# Mutating a minibinder against a CheW-like protein

The target is a CheW-like domain-containing protein from an Acidobacteriota bacterium.

Target sequence, possibly a single domain of the protein: MNTAHLLFPQADFFLSLPADRIQRIQEAGSVVPFPGAGGAVRGLSVCGGRSRIVLNLPGLLPPGAAGSDMILADGPPLWVLLEGEADGLVLEIQAPLSFSTPVAKAPRPTGTMVICDRGERHSAGVAGLISTRRLLVSFRRTAGSLTAIPASGGTR

Starting minibinder: MERKFLVFQEVIRQFLQRFYRKNKKKLKKFSEKEKEKLRKRLLKLGGEALQLFPKYFLPEDDMSEEEKKEKKRLSKETWKVVQKYINDFVDSL

This is the structural model for those sequences.
């Protein structure tokens, strides 16, 4: 019997994350954008009493895996505060969330190898299992493009 | 490398501007004790942010020894700027 993973929708598939890689889950808060980050980094936030970097997960994926169909969300975006070597990072994801135990191996959804170790089948569908190691590699590649200084003052 | 630290400095400046806009009424009423508590909190948060930034945006995996030294120098310079931004912000309340 496998351990339950956090399961959440992405495009026409799911992503999953082992529960031991999660420090906590909370509603999304305020973010100061990092200009020039290529869409993968939302910015800097203070949450859980610490400064953290908030990621826009679709921005770490190729366009096909990032999704183009939007359905009304069931609530505000959620933040998953990561554990371990990624503990300064936050994933912003969409509800609904569930904890689900995979029932079989599966191929990784197309385009997810940049952040996922393997695919797994859940009763709800196929998910890519996120690896925090791959997430960090993808983040570092994407974040290396930070070069712009904003010309104007910051209003949302 | 230097540009990334300048971006970070601007992010801190924007954070303080947004913080002021959202809390203006409360901040105008702060006592000197409350201002000092705020200063300490902001300096702690700014220091934490400056520890995070080079960890994630300037990994040392492929850096030469000269690049590592430059990163340390720029971090120290950036910390002075962040402290100045925070102290000026609190002093202007």
């Amino acid at each position: 019997m496998n351990t339950a993973h956090l399961l959440f929708p992405q495009a026409d598939f799911f992503l999953s994350l082992p529960a031991d890689r999660i420090q906590r889950i909370q509603e999304a808060g305020s973010v100061v954008p990092f200009p020039g980050a290529g869409g993968a980094v939302r910015g800097l936030s203070v949450c859980g009493g610490r400064s953290r970097i908030v990621l826009n997960l679709p921005g770490l994926l190729p366009p096909g895996a990032a999704g183009s169909d939007m359905i009304l969300a069931d609530g505000p975006p959620l933040w998953v505060l990561l554990e371990g070597e990624a503990d300064g990072l936050v994933l912003e994801i969409q509800a609904p969330l569930s904890f689900s135990t995979p029932v079989a191996k599966a191929p990784r959804p197309t385009g997810t190898m940049v952040i996922c170790d393997r695919g797994e089948r859940h009763s709800a569908g196929v998910a890519g299992l996120i690896s925090t190691r791959r997430l960090l590699v993808s983040f570092r590649r994407t974040a290396g493009s930070l070069t712009a200084i904003p010309a104007s003052g910051g209003t949302r | 490398m230097e540009r990334k630290f300048l971006v970070f400095q601007e992010v801190i400046r924007q954070f303080l501007q947004r913080f002021y806009r959202k809390n203006k009424k409360k901040l105008k009423k702060f006592s000197e004790k409350e201002k000092e508590k705020l200063r300490k909190r902001l300096l702690k948060l700014g220091g934490e942010a400056l520890q995070l930034f080079p960890k994630y945006f300037l990994p040392e995996d492929d850096m030469s020894e000269e690049e590592k030294k430059e990163k340390k120098r720029l971090s120290k310079e950036t910390w002075k700027v962040v402290q100045k931004y925070i102290n000026d912000f609190v002093d202007s309340l």

Every structure and effect on binding described here was computed, not measured in an experiment.

## The hydrophobic face

The first mutant, A49M/K55Q, changed helix 2 of the binder, where Ala49 rested against target Leu44 and Lys55 grazed target Glu85, Asp87 and Arg140. With this pair included, the binder was predicted to fall far short of the starting design. No reliable bound structure emerged. Methionine may have been too long for a space suited to a methyl group, although the loss of lysine's charge could also have mattered.

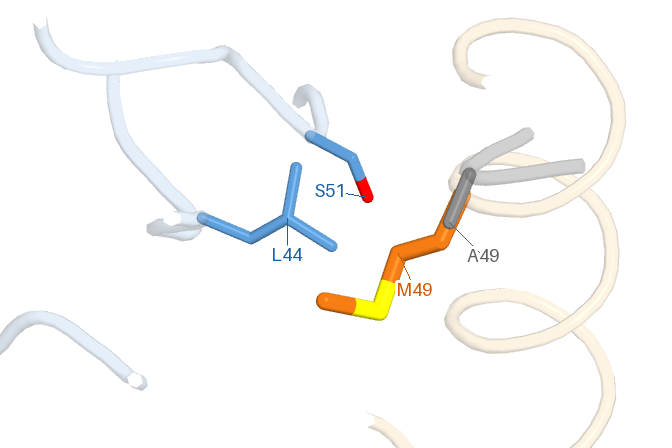
A49M beside target Leu44 and Ser51, with the old side chain in gray, the new one in orange and target residues in blue. Here and below, any dashes link polar atoms that lie close in one sampled model; some don't hold up in repeat predictions, and the text doesn't count them.

F15W/F57L replaced two binder phenylalanines. Phe15, in helix 1, lay against target Val32 and Val46, while Phe57, in helix 2, sat among target Phe34, Val41, Ile53, Phe139, Ala143 and Leu146. Applied to the starting design, still the current lead, the mutations disfavored predicted binding. The model could not place this mutant with confidence. Tryptophan may have crowded the valines, or leucine may have underfilled the broad hydrophobic patch.

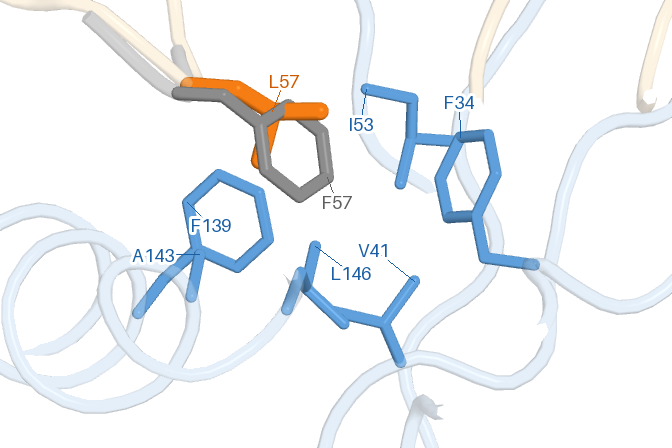
F57L among target Phe34, Val41, Ile53, Phe139, Ala143 and Leu146.

## The polar rim and outer surface

Q17R/K37R altered binder Gln17 in helix 1 and Lys37 in helix 2, neither of which touched the target consistently. In terms of predicted binding, it was an improvement, and it became the current lead. The arginines made no lasting contact either, though binder Phe53 now reached target Leu146. The contacts offered no clear explanation for the gain.

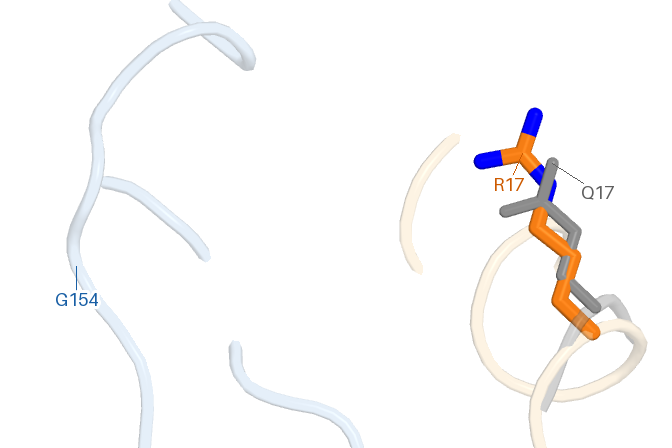
Q17R with target Gly154.

K55A/D61P removed two charged binder side chains. In the current lead, Lys55 formed a salt bridge with target Asp87, and Asp61, in the loop after helix 2, formed one with target Arg140. Carrying these mutations, the binder was expected to underperform the current lead. Ala55 only brushed target Arg140, Pro61 had no steady partner, and binder Phe53 lost target Leu146. The missing charge pairs were a likely cause, and proline may also have constrained the loop.

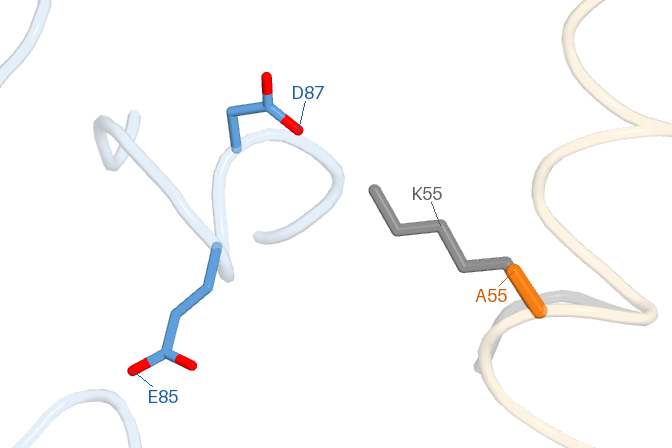
K55A near target Glu85 and Asp87.

R17Q/E65D restored the binder's original Gln17 and shortened Glu65 in helix 3. Neither position had a persistent target contact. Applied to the current lead, the pair was computed to be roughly binding-neutral and was not kept. Both new residues also stayed clear of the target, while binder Lys4 picked up target Gly144. This suggested that Arg17 was not essential to the earlier gain.

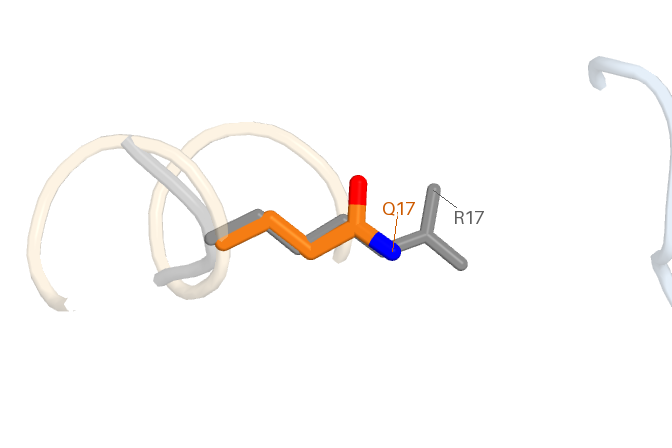
R17Q, with no target residue close enough to be drawn.

F15G/K55R changed binder Phe15, which covered target Val32 and Val46, and Lys55, the partner of target Asp87. For predicted binding, this was a step backward from the current lead. Arg55 preserved the salt bridge and added a hydrogen bond to the backbone of target Glu85, whereas Gly15 scarcely reached target Val32. Glycine was the likelier culprit, since it removes hydrophobic packing and tends to destabilize helices.

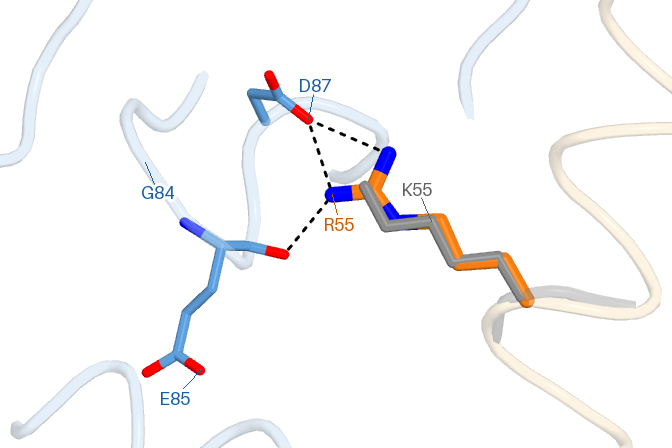
K55R beside target Gly84, Glu85 and Asp87.

## Position 56 and the face of helix 1

L6Y/Y56W enlarged two binder residues. Leu6, in helix 1, just skimmed target Ala148. Tyr56, in helix 2, nestled against target Ile53, Gly88, Leu89, Leu136 and Phe139 and hydrogen-bonded to the backbone of target Glu85 and Gly88. With both mutations present, the binder was predicted to trail the current lead.

Tyr6 made no steady contact. Trp56 kept target Leu89, Leu136 and Phe139 and reached Ala86, but gave up the other interactions. Binder Glu48 gained contacts with target Arg50 and Ser51, while binder Lys55 lost its salt bridge. The larger ring may have fitted the pocket poorly and disturbed its neighbor.

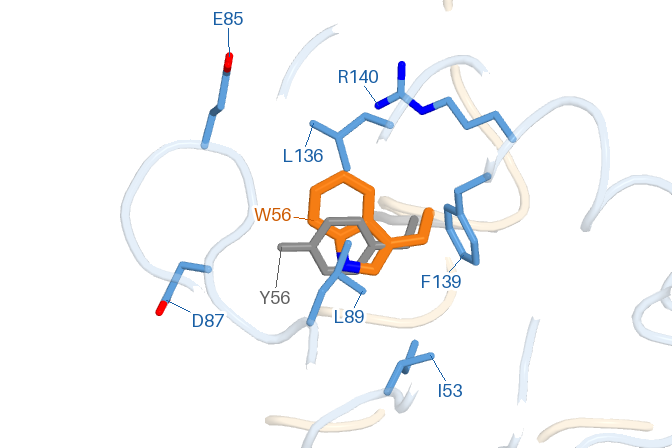
Y56W among target Ile53, Glu85, Asp87, Leu89, Leu136, Phe139 and Arg140.

In R18V/K55N, the binder residues replaced were Arg18 of helix 1, which hydrogen-bonded to the backbone of target Val31 and leaned on Val32, and Lys55, which paired with target Asp87. Applied to the current lead, the mutations strongly disfavored modelled binding. No dependable complex was obtained. Valine has no side-chain hydrogen-bond donor and asparagine has no charge, so polar anchors on both helices were probably lost together.

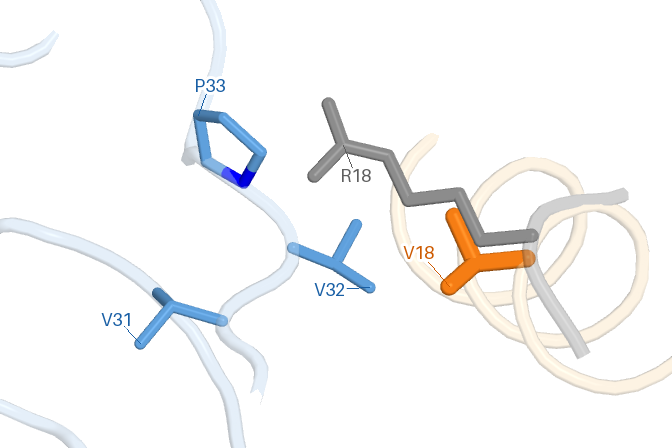
R18V near target Val31, Val32 and Pro33.

R3F/V11W put aromatic rings into binder helix 1. Arg3 had only glancing contact with target Thr147 and Ala148, while Val11 fitted between target Val32, Phe34 and Leu44. In terms of expected binding, the mutant was a step down from the current lead. Its placement was uncertain. Tryptophan plausibly overfilled the space around valine, though its effect was not separated from that of Phe3.

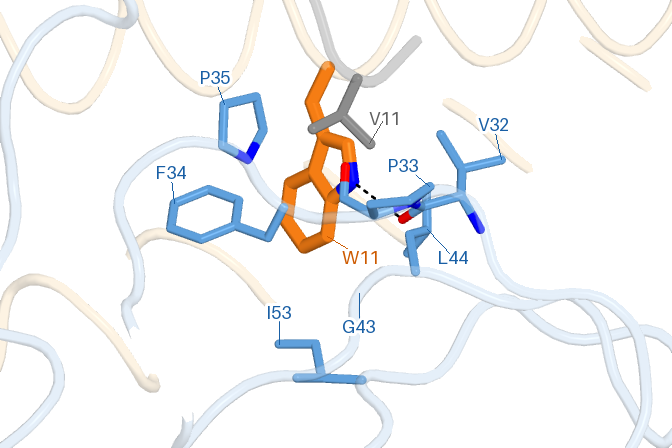
V11W with target Val32, Pro33, Phe34, Pro35, Leu44 and Ile53.

V7E/A49N changed binder Val7, in helix 1 against target Ala148, and Ala49, against target Leu44. As long as these mutations were included, the binder was predicted to do far worse than the current lead. The model found no convincing way to seat it. Either mutation could have been responsible, because each put a larger, polar group at a nonpolar contact, where shedding water is costly.

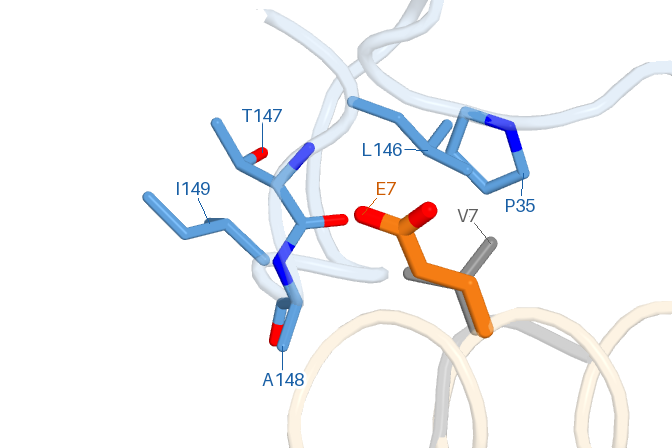
V7E laid onto the earlier design's pose, near target Pro35, Leu146, Thr147, Ala148 and Ile149.

E10Q/Q14E moved a negative charge one turn along binder helix 1. Glu10 lay against target Pro150, and Gln14 lightly touched target Val32. Applied to the current lead, the exchange favored predicted binding and was carried forward. Gln10 only grazed target Pro35, Glu14 settled against target Val32, and binder Glu48 gained a hydrogen bond to the backbone of target Ser51. Closer packing or better placement of the charge may have helped.

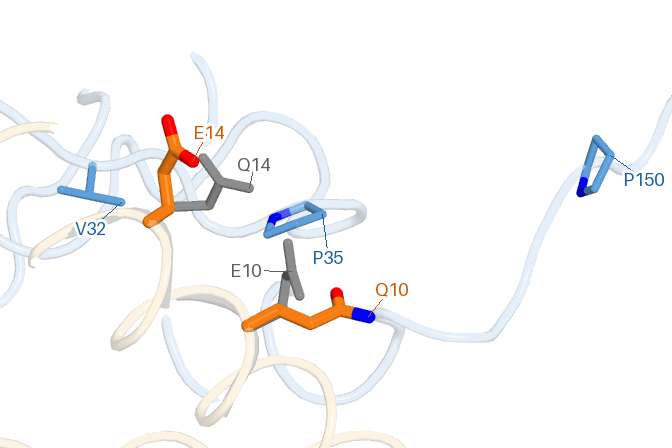
E10Q/Q14E with target Val32, Pro35 and Pro150.

## Along helix 2

Q10E/Y56F reverted binder Gln10, which skimmed target Pro35, and removed the hydroxyl from Tyr56, still in its pocket and hydrogen-bonded to the backbone of target Glu85 and Gly88. For computed binding, this was neither a clear gain nor a loss, so the current lead stayed. Glu10 returned to target Pro150, and Phe56 contacted target Ala86, Leu89, Leu136 and Phe139. Binder Leu52 lost its contact with target Ser51. The mutations might each have been neutral, or they might have cancelled out.

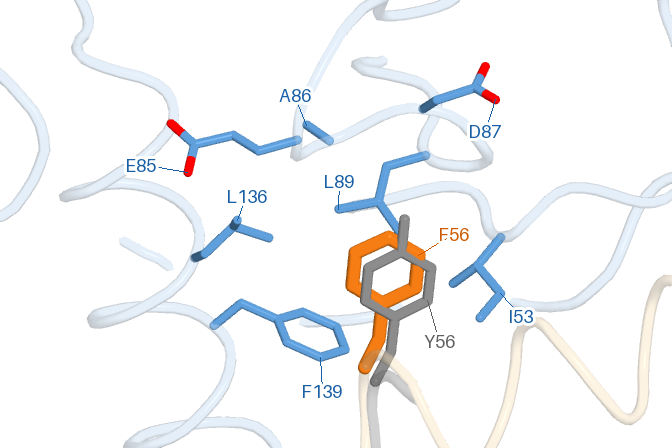
Y56F, made together with Q10E, among target Ile53, Glu85, Ala86, Asp87, Leu89, Leu136 and Phe139.

The next mutant carried Y56F alone, replacing the same pocket tyrosine while retaining binder Gln10. With this mutation, the binder was predicted to outbind the current lead, and it took over that role. Phe56 lay against target Leu89, Leu136 and Phe139, without tyrosine's hydrogen bonds.

A hydrogen bond does not always repay the cost of burying a polar group, and this greasy pocket seemed to prefer a plain ring. The previous mutant differed from this one only by having Glu10, so Gln10 appeared preferable alongside Phe56.

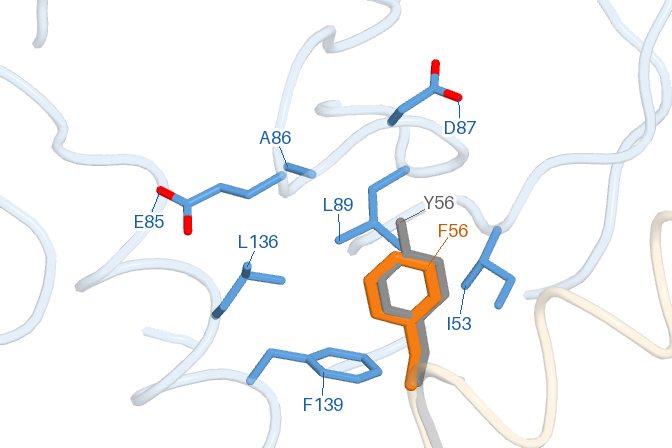
Y56F alone, among target Ile53, Glu85, Ala86, Asp87, Leu89, Leu136 and Phe139.

K44R/P54M changed binder Lys44 and Pro54, both in helix 2 and neither in steady contact with the target. Applied to the current lead, the pair favored modelled binding and was adopted. Arg44 hydrogen-bonded to the backbone of target Gly49, Met54 made no lasting contact, and binder Leu52 gained target Ile53. Arginine's reach may have supplied a useful anchor, or removing proline may have steadied the helix.

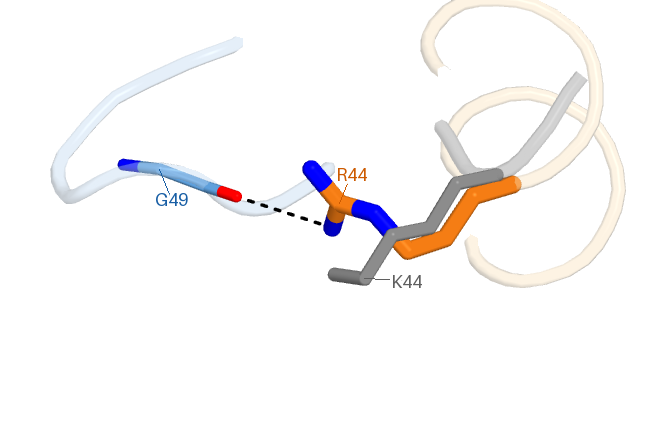
K44R beside target Gly49.

## Around target Leu44

V11K/A49Q replaced binder Val11, enclosed by target Val32, Phe34 and Leu44, and Ala49, which also touched that leucine. In terms of predicted binding, it was a large step backward from the current lead. No trustworthy bound arrangement was found. Long, hydrophilic side chains probably suited neither the size nor the chemistry of this patch.

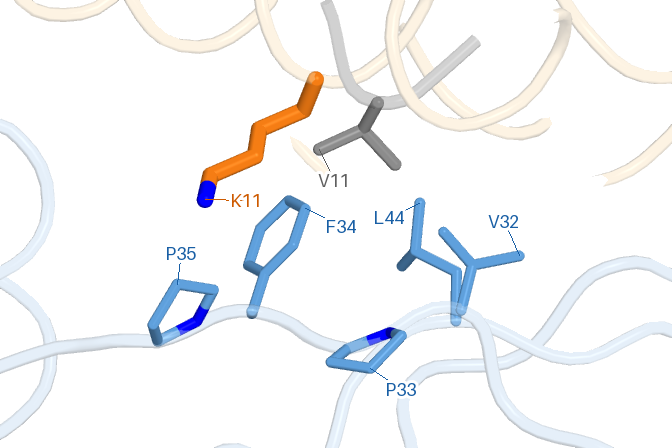
V11K among target Val32, Pro33, Phe34, Pro35 and Leu44.

V11H/R18V changed that same binder valine along with Arg18, which hydrogen-bonded to the backbone of target Val31. With this pair included, the binder was expected to underperform the current lead by a wide margin. His11 kept valine's partners and added a hydrogen bond to the backbone of target Pro33, but Val18 had no steady contact. Binder Phe15 lost target Val46 and binder Ala49 lost target Leu44, although binder Phe56 gained target Ile53. Histidine may have wedged the surfaces apart, and losing the arginine anchor may have added to the cost.

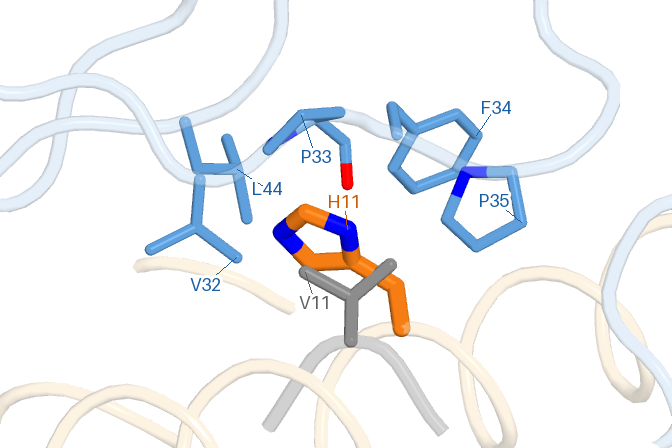
V11H among target Val32, Pro33, Phe34, Pro35 and Leu44.

R41Y/A49G altered binder helix 2 at Arg41, which brushed target Val46, and at Ala49, against target Leu44. Applied to the current lead, it disfavored predicted binding. Tyr41 likewise only brushed the valine, while Gly49 lost the leucine and barely reached target Ser51. Contact with target Ile53 passed from binder Leu52 to Phe56. Alanine's methyl group probably both filled a small gap and supported the helix.

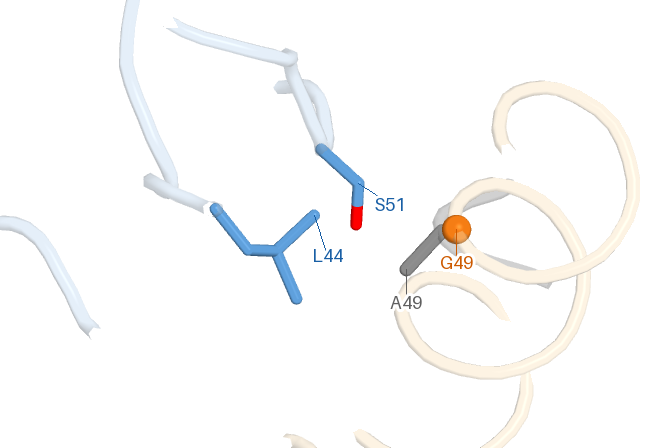
A49G beside target Leu44 and Ser51.

## The whole interface

The best design carried E10Q/Q14E/Q17R/K37R/K44R/P54M/Y56F. It was predicted to bind far better than the starting design, with a confidently modelled interface.

Its sequence: MERKFLVFQQVIREFLRRFYRKNKKKLKKFSEKEKERLRKRLLRLGGEALQLFMKFFLPEDDMSEEEKKEKKRLSKETWKVVQKYINDFVDSL

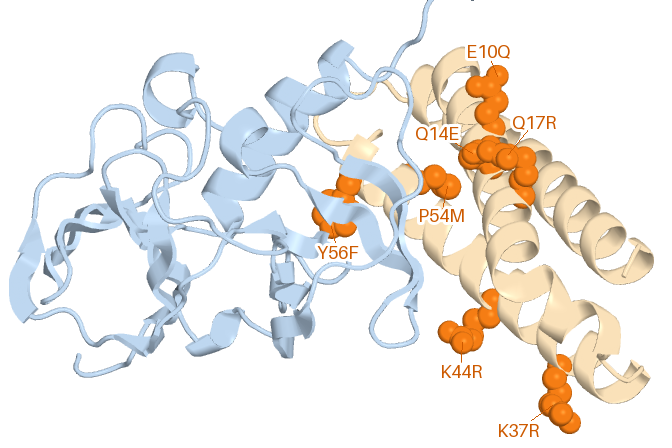
The whole final complex, with the target in pale blue, the binder in pale orange and side chains that differ from the start as orange spheres.

The predictions favored a hydrophobic core with closely matched side-chain sizes. Binder Val11 and Ala49 provided compact groups against target Leu44, and Phe15 covered target Val32 and Val46. Binder Leu45 and Leu52 lined the stretch from target Val46 to Ile53, while Phe53 and Phe57 met target Phe34. The clearest preference was for phenylalanine over tyrosine at binder position 56, against target Leu89, Leu136 and Phe139.

Around that core, the favored designs used polar groups to reach the target backbone: binder Lys4 to target Gly144, Arg18 to Val31, Arg44 to Gly49 and Glu48 to Ser51. Binder Asp61 paired with target Arg140, and Gln10 with Glu14 was the preferred arrangement along helix 1.

The predictions argued against bulky or polar residues at binder positions 11 and 49, a charge at 7, glycine at 15 or 49, tryptophan at 15 or 56, and leucine at 57. Mutants that gave up the charge of binder Arg18, Lys55 or Asp61 also fared worse. These warnings all came from paired mutations, so the blame assigned to any single position remains an inference.